A tryptophan sat in one of the target's helices, with a methionine just before it and another about a turn beyond. Around it lay more aromatic and aliphatic side chains, and this was the surface we examined with a nanobody. The target was a HigA family addiction module antidote protein from Alcaligenaceae, or possibly one domain of it.

Target sequence: MWVSHASRQLGVSRVQFSRFINGRAGVTPDLAIRLSKWIPAPTAIMWLQMQADYDLWQAERSGRELQVEPAHGVPA

Starting nanobody: QVQLQESGGGLVQPGGSLRLSCAASGSISSILVMGWYRQVPGKERELVATITSAGYTGFADSARGRFTISRGNAKNTVYLQMNNLKPEDTAVYYCWSFNLDTDSSSTWGQGTQVTVSS

Folding the sequences together gives this model.
Amino acid sequence: MWVSHASRQLGVSRVQFSRFINGRAGVTPDLAIRLSKWIPAPTAIMWLQMQADYDLWQAERSGRELQVEPAHGVPA
Amino acid sequence: QVQLQESGGGLVQPGGSLRLSCAASGSISSILVMGWYRQVPGKERELVATITSAGYTGFADSARGRFTISRGNAKNTVYLQMNNLKPEDTAVYYCWSFNLDTDSSSTWGQGTQVTVSS
Repeated sequence: MWVSHASRQLGVSRVQFSRFINGRAGVTPDLAIRLSKWIPAPTAIMWLQMQADYDLWQAERSGRELQVEPAHGVPA
Repeated sequence: QVQLQESGGGLVQPGGSLRLSCAASGSISSILVMGWYRQVPGKERELVATITSAGYTGFADSARGRFTISRGNAKNTVYLQMNNLKPEDTAVYYCWSFNLDTDSSSTWGQGTQVTVSS
């Protein structure tokens, strides 16, 4: 009931809202702005910072081996 | 309705640590965001930290790197761990929640005093 009401206030579909509150969808800039206008906090930039922190945390825990040569005085 | 009760405030020396607790009761399943504000007398309340129902955390610039926010095992309690405290952190700290149960509303705790002084 109030999920439908909240999603309408926010201007998104019920499916999009449900995925967001359950942690199944990330926060886009559009959604961050909508959230910041809908509720007093977090701010839009805080929403995006929170998403970036989570994405980085997940990437670091994925176990993928990244082959990167450090940028240091490499001859042309 | 949701009721919020803070605890853990007190007097601490600069560089010290405190852990604030906020226990929520009532219709807690409708809470979308919980967090902490603080207020110095004569100034407006300012946001310190938030935690969402999905577990994402966010911090104001003044708190980032020094404070952490977490949720307890029962999920109805939120903690603010404050490290490396400074005199400018002296304020009344309010727990805050945004609830979806009746037209989406804010709920505030009564506040807990944190004093950082040598």

Nothing here was measured: every structure and every effect on binding was a computed prediction. Numbering ran sequentially along each chain, following no antibody scheme. A script chose the swaps, always in the binder, and each mutant was made from and compared with the baseline, the best design up to that point.

With Y56L, the binder was predicted to grip the target far better. The starting design, with tyrosine at this CDR2 position, could not be placed reliably on the target, whereas leucine settled against target W47, M50, Q51 and Y54. A compact, nonpolar side chain plausibly suited that largely greasy helix face, though we had no earlier contacts to compare. This mutant became the baseline.

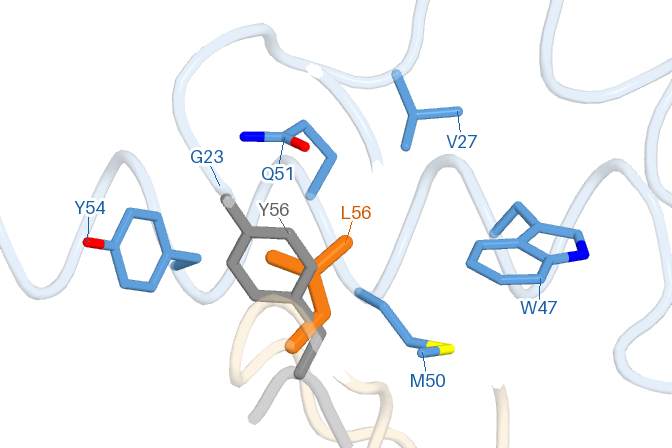
Y56L near target W47, M50, Q51 and Y54, with the old side chain gray, the new one orange and target residues blue. Throughout, dashed lines are the polar contacts of just the one model drawn; the text follows the consensus of the predictions, so the two can differ.

For F98N/L100I, in CDR3, predicted binding held. Asparagine kept the phenylalanine's contact with target I39 but lost P40, while isoleucine stayed on target W2 and W38 and traded F17 for A6. That edge of the site seemed to tolerate some reshaping, and the baseline stayed.

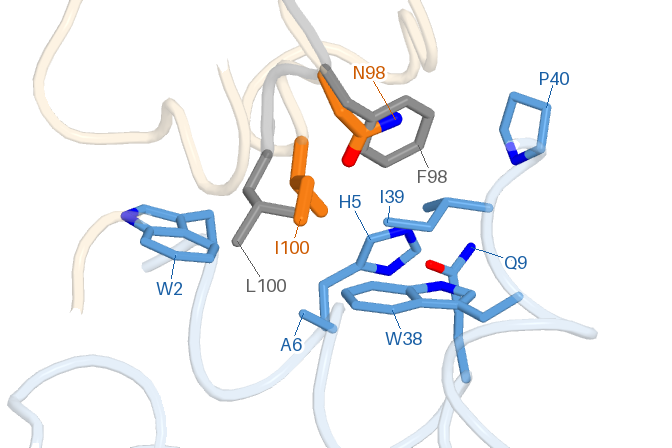
F98N/L100I with target W2, A6, W38, I39 and P40.

L32F/T102G likely made a better binder than the baseline. In CDR1, leucine had rested on target F20 and W38; phenylalanine kept both and also reached I21, L35 and W47. Position 102, in CDR3, only grazed target H5 before and after. Elsewhere, some packing shifted and binder S104 gained a hydrogen bond to target Q9. A broader ring filling an aromatic hollow was the natural reading, but the swaps came together, and both were carried forward.

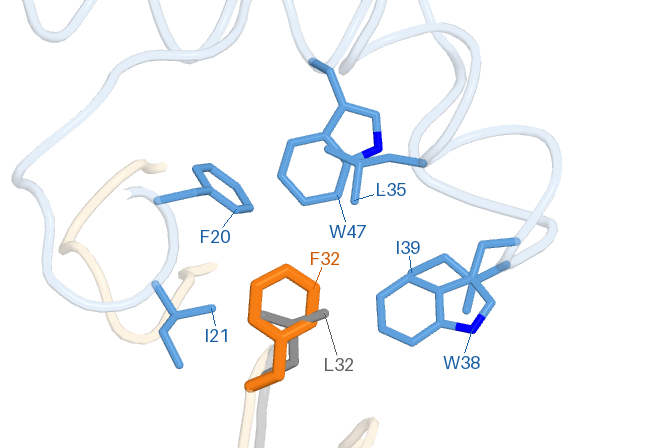
L32F among target F20, I21, L35, W38 and W47.

As far as modelled binding went, A54S/L56E was severely detrimental. In CDR2, alanine had brushed target F20, I21 and G23, and leucine had lain against M50, Q51 and Y54; afterwards, no dependable binding position emerged. Burying a charge where leucine had been was probably costly, although the serine may have contributed. We kept the baseline.

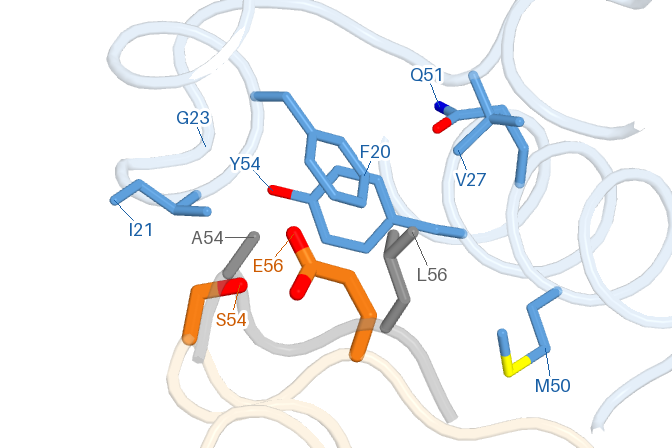
A54S/L56E with target F20, I21, G23, M50, Q51 and Y54.

Under D103N, the predicted interface became neither stronger nor weaker. This CDR3 aspartate had skimmed target H5 and Q9, and asparagine skimmed only Q9, while binder L100 slipped off target W2. The negative charge apparently did little, and the swap was not retained.

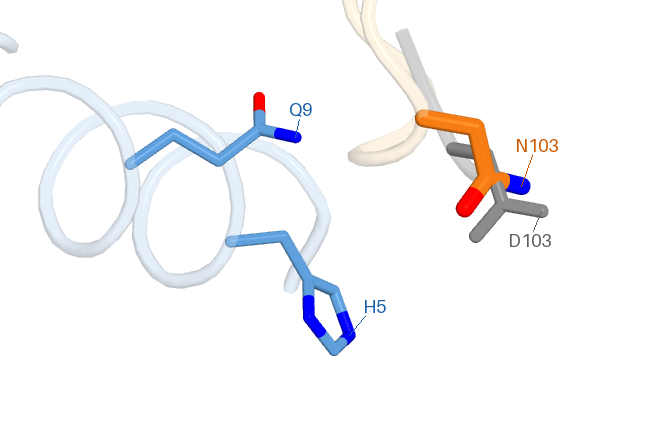
D103N beside target H5 and Q9.

With F32L/S53I, the modelled grip was about the same. Leucine kept target W38 and picked up W2, but gave up F20, I21, L35 and W47. In CDR2, isoleucine replaced serine's hydrogen bond to the backbone of target I21 with nonpolar contact against W2 and I21. Binder V33 and T52 also gained packing while others lost some, so gains may have offset losses. The baseline stood.

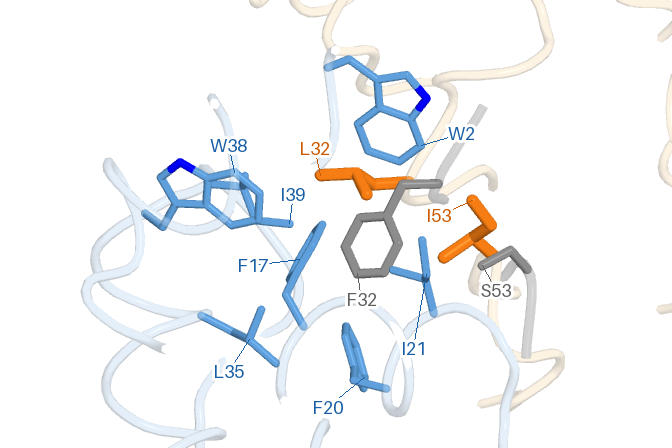
F32L/S53I with target W2, F20, I21, L35 and W38.

For T57R/D103E, computed binding held. In CDR2, arginine lightly touched target M50, as threonine had, and approached D53 without forming a salt bridge. Glutamate grazed only target H5, and binder S104 lost its hydrogen bond to target Q9. Both swapped positions looked peripheral, and neither swap was kept.

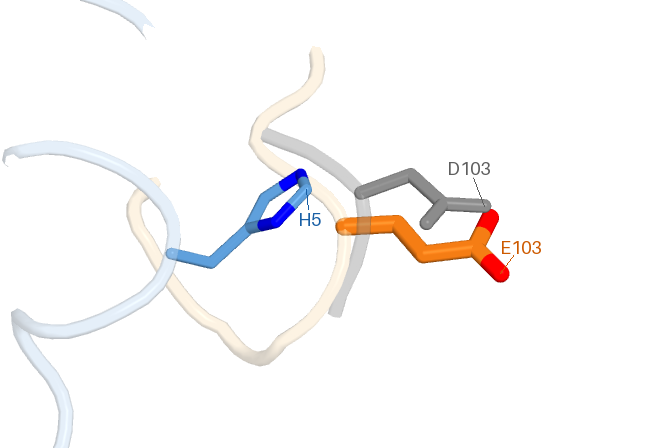
D103E beside target H5.

S30Y/T50N likely made a poorer binder. Tyrosine in CDR1 kept serine's contact with target W2 and added both packing and a backbone hydrogen bond at I21. Asparagine in CDR2 lay against target M50, as threonine had. The contacts did not explain the decline, although a more polar amide might have sat badly beside methionine. The baseline was unchanged.

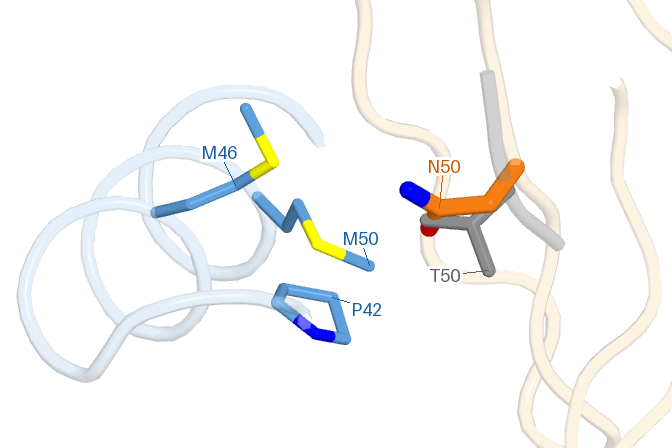
T50N near target P42, M46 and M50.

For predicted binding, L100Y/G102S was neutral. Tyrosine kept leucine's contacts with target W2, F17 and W38 and added A6 and I21, while residue 102 went from grazing target H5 to hydrogen bonding with it through the backbone. There was evidently room for a ring, but the extra contact brought no advantage, and the baseline remained.

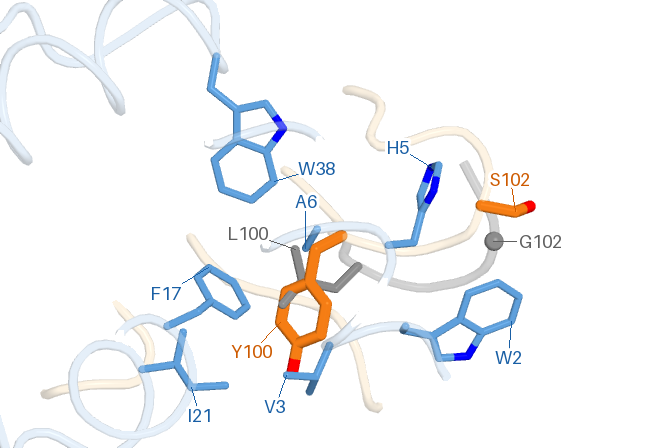
L100Y/G102S with target W2, H5, A6, F17, I21 and W38.

Under F59Y/W96V, the modelled interface became weaker. Position 59, in CDR2, brushed target M46 with either ring. In CDR3, tryptophan had brushed target I39 and A41, whereas valine made no lasting contact. So small a loss hardly explained the result; perhaps the tryptophan also supported the binder's own loop. We set this mutant aside.

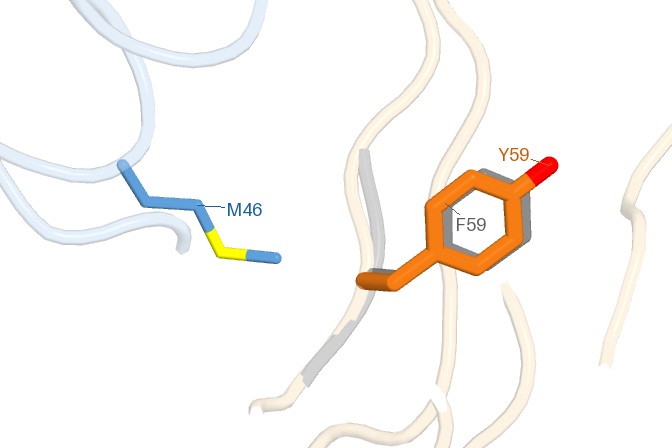
F59Y beside target M46.

With F32Y/A54Q, the binder was expected to grip far worse. Tyrosine kept target F20 and I21 and found I39, but lost L35, W38 and W47. Glutamine, replacing a lightly touching alanine, hydrogen bonded to the backbone of target F20. Meanwhile binder S53 lost its bond to target I21, and binder L100 left target F17. Either a hydroxyl in the greasy hollow or crowding at 54 could have been responsible, and neither swap survived.

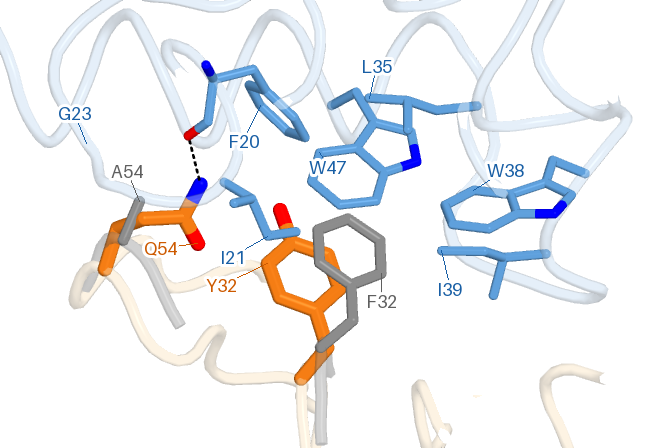
F32Y/A54Q with target F20, I21, L35, W38, I39 and W47.

For T52S/G102R, predicted binding held. Serine in CDR2 rested on target W47 just as threonine had, and arginine, like glycine, only skimmed target H5. Binder F32 gained target F17 and binder T50 gained target P42, to no net effect. The threonine's methyl group seemed dispensable, but the baseline stayed.

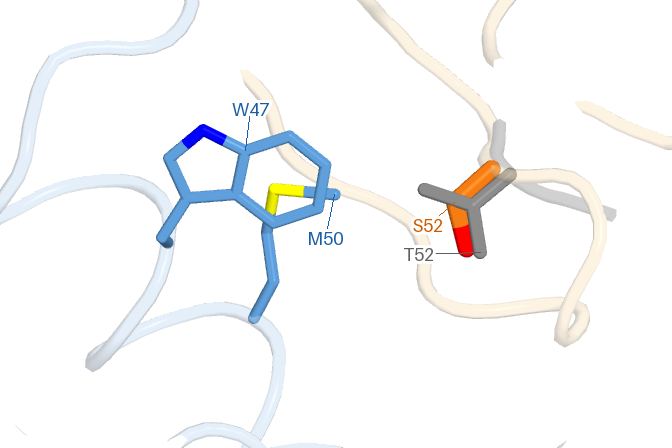
T52S near target W47 and M50.

V33L/L56H was likely on par with the baseline. In CDR1, leucine pressed against target W47, which valine had only grazed. Histidine kept target Y54 but lost M50 and Q51; binder F32 also left target L35, and binder S104 lost its bond to target Q9. A gain at 33 might have masked a loss at 56. The pair was not adopted.

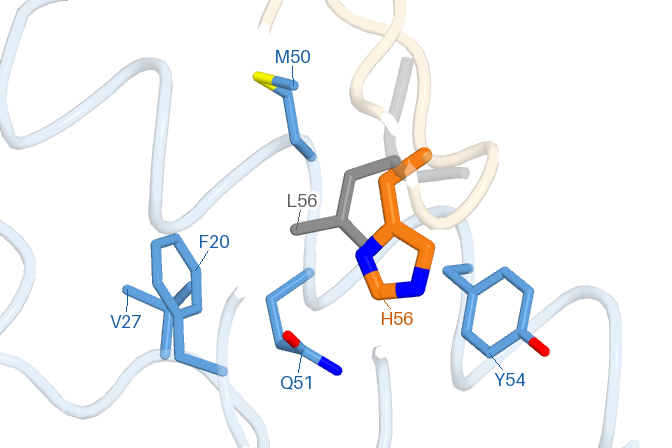
L56H with target M50, Q51 and Y54.

For modelled binding, V33L/T57I was beneficial. The longer leucine again closed up against target W47, this time with binder L56 in place. Isoleucine, like threonine, merely brushed target M50, and the bond from binder S104 to target Q9 again disappeared. Better nonpolar cover of the tryptophan was a plausible cause, though V33L was never tested alone. Both swaps entered the baseline.

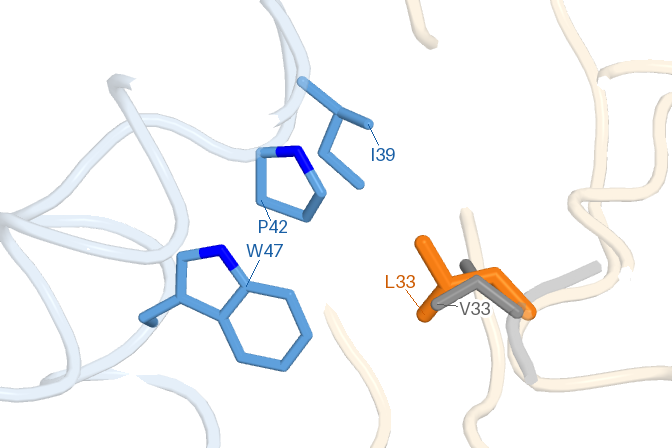
V33L near target I39, P42 and W47.

Under T50Y/G102S, the predicted interface became much weaker. Tyrosine abandoned threonine's contact with target M50 for A41 and P42, hydrogen bonding to the A41 backbone. The binder's framework L47 lost those same residues, and binder L33 lost target W47. Residue 102 again made its backbone bond to target H5. Since G102S had appeared in a neutral mutant, suspicion fell on the bulky ring displacing its neighbours. The baseline stood.

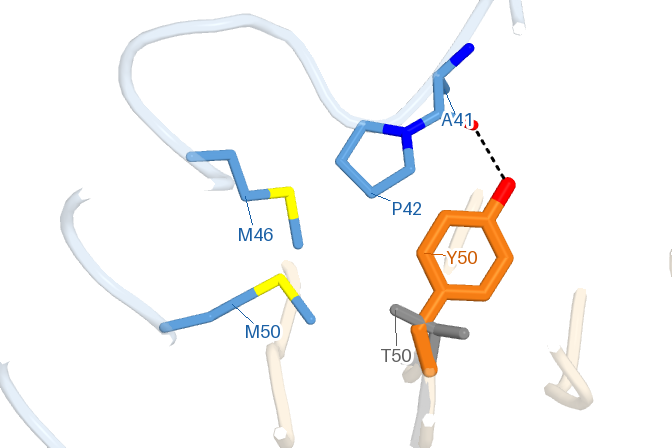
T50Y with target A41, P42, M46 and M50.

With G55N/G58S, the computed grip was far worse. In CDR2, asparagine grazed target Y54 as glycine had, while serine pressed on target M50, where glycine had only skimmed M46 and M50. Binder T50 lost target M50, and binder L47 lost target A41 and P42, despite new hydrogen bonds from CDR3 to target H5 and Q9. Glycine permits close approach and unusual backbone angles, and either might have mattered. Both glycines stayed.

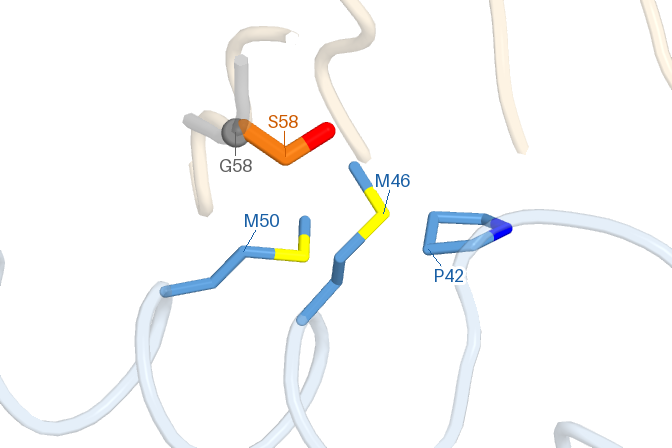
G58S near target P42, M46 and M50.

For L33F/L56W, predicted binding worsened sharply. Phenylalanine kept target W47 and added I39 and P42; tryptophan kept target M50, Q51 and Y54 and added F20, G26 and V27. Yet binder F32 came away from target W38. The larger rings may have pried the interface out of its snug fit, so the leucines remained.

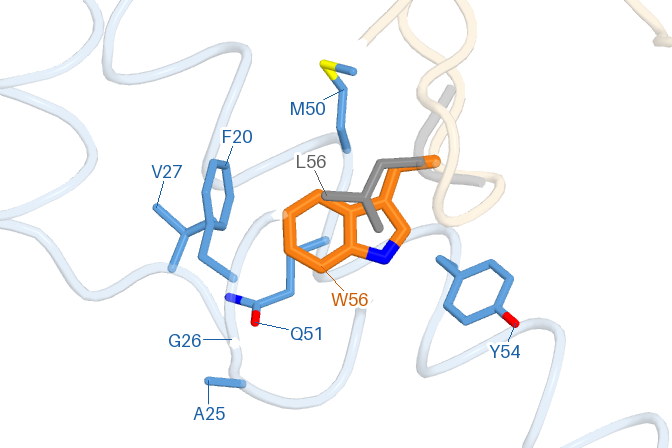
L56W with target F20, G26, V27, M50, Q51 and Y54.

T52L likely made a poorer binder. Threonine had rested on target W47, but leucine lay against F20 instead. Binder S53 lost its hydrogen bond to the backbone of target I21, although binder F32 gained target F17. With serine tolerated earlier, this position seemed to need a small side chain, and threonine stayed.

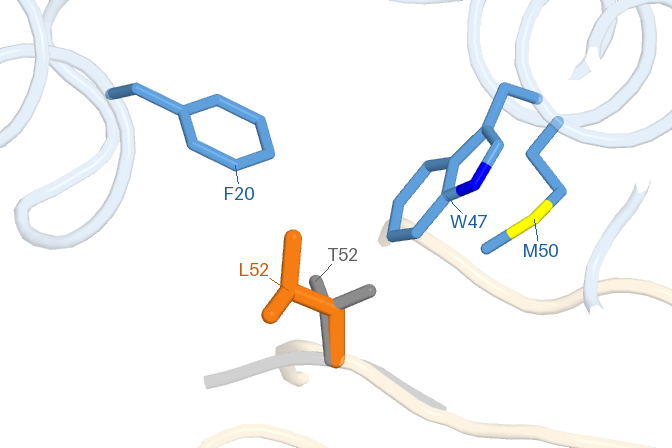
T52L with target F20, W47 and M50.

For expected binding, F32D/D103L was highly detrimental. Where phenylalanine had nestled among target F20, I21, W38 and W47, aspartate scarcely reached I21, and binder L33 lost target W47 too. Leucine at 103 grazed target H5 and no longer Q9. Earlier swaps at 103 had been tolerated, so putting a charge in the aromatic hollow was the likelier cause. The baseline was retained.

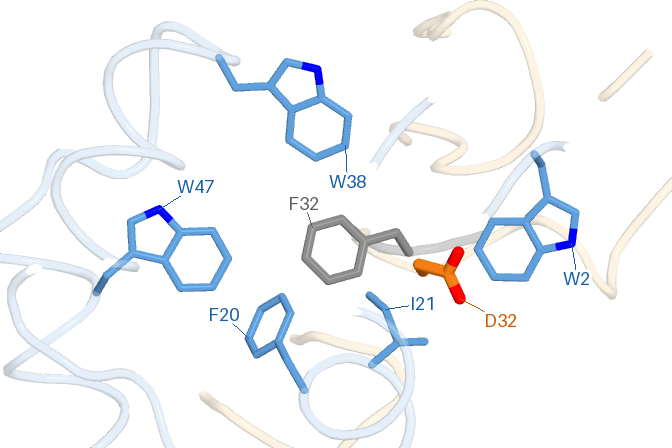
F32D with target F20, I21, W38 and W47.

The best design overall therefore carried L32F/V33L/Y56L/T57I/T102G. It was predicted to bind far better than the start, with a confidently modelled interface.

Final nanobody: QVQLQESGGGLVQPGGSLRLSCAASGSISSIFLMGWYRQVPGKERELVATITSAGLIGFADSARGRFTISRGNAKNTVYLQMNNLKPEDTAVYYCWSFNLDGDSSSTWGQGTQVTVSS

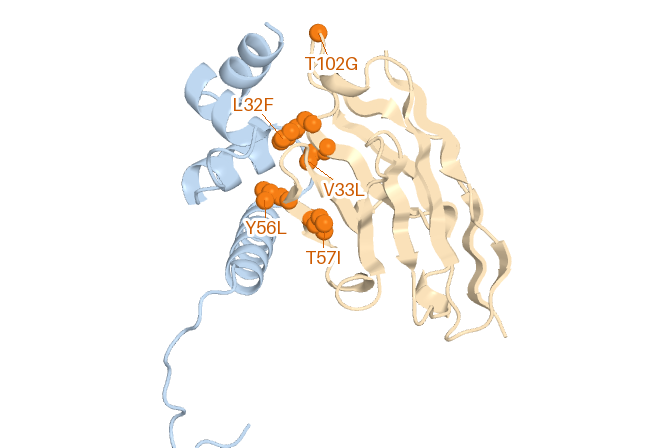
The final complex, with the target pale blue, the binder pale orange and side chains that differ from the start as orange spheres.

So what did this target want? The predictions favored nonpolar side chains of the proper size: leucine at binder 56 against target M50, Q51 and Y54, phenylalanine at 32 among target F20, I21, W38 and W47, and leucine at 33 on target W47. Leucine at 32 and histidine at 56 were tolerated alongside other swaps. Around that core, they favored small residues at binder 50 and 52, and keeping A54, G55, G58 and W96.

Support came from binder L47 on target A41, P42 and M46, binder F98 on target W38 and I39, and binder L100 on target W2, F17 and W38. Binder S53 hydrogen bonded to the target I21 backbone, and framework R64 formed a salt bridge with target D53, though that was never varied. Binder positions 57, 102 and 103 appeared permissive.

The predictions went against mutants with an acid or tyrosine at 32 or 56, large rings at 33 and 56 together, or extra bulk at 50 or 52, though most of those swaps came in pairs. Added contacts and hydrogen bonds were no guarantee of better modelled binding, especially when they came at the expense of the existing nonpolar fit.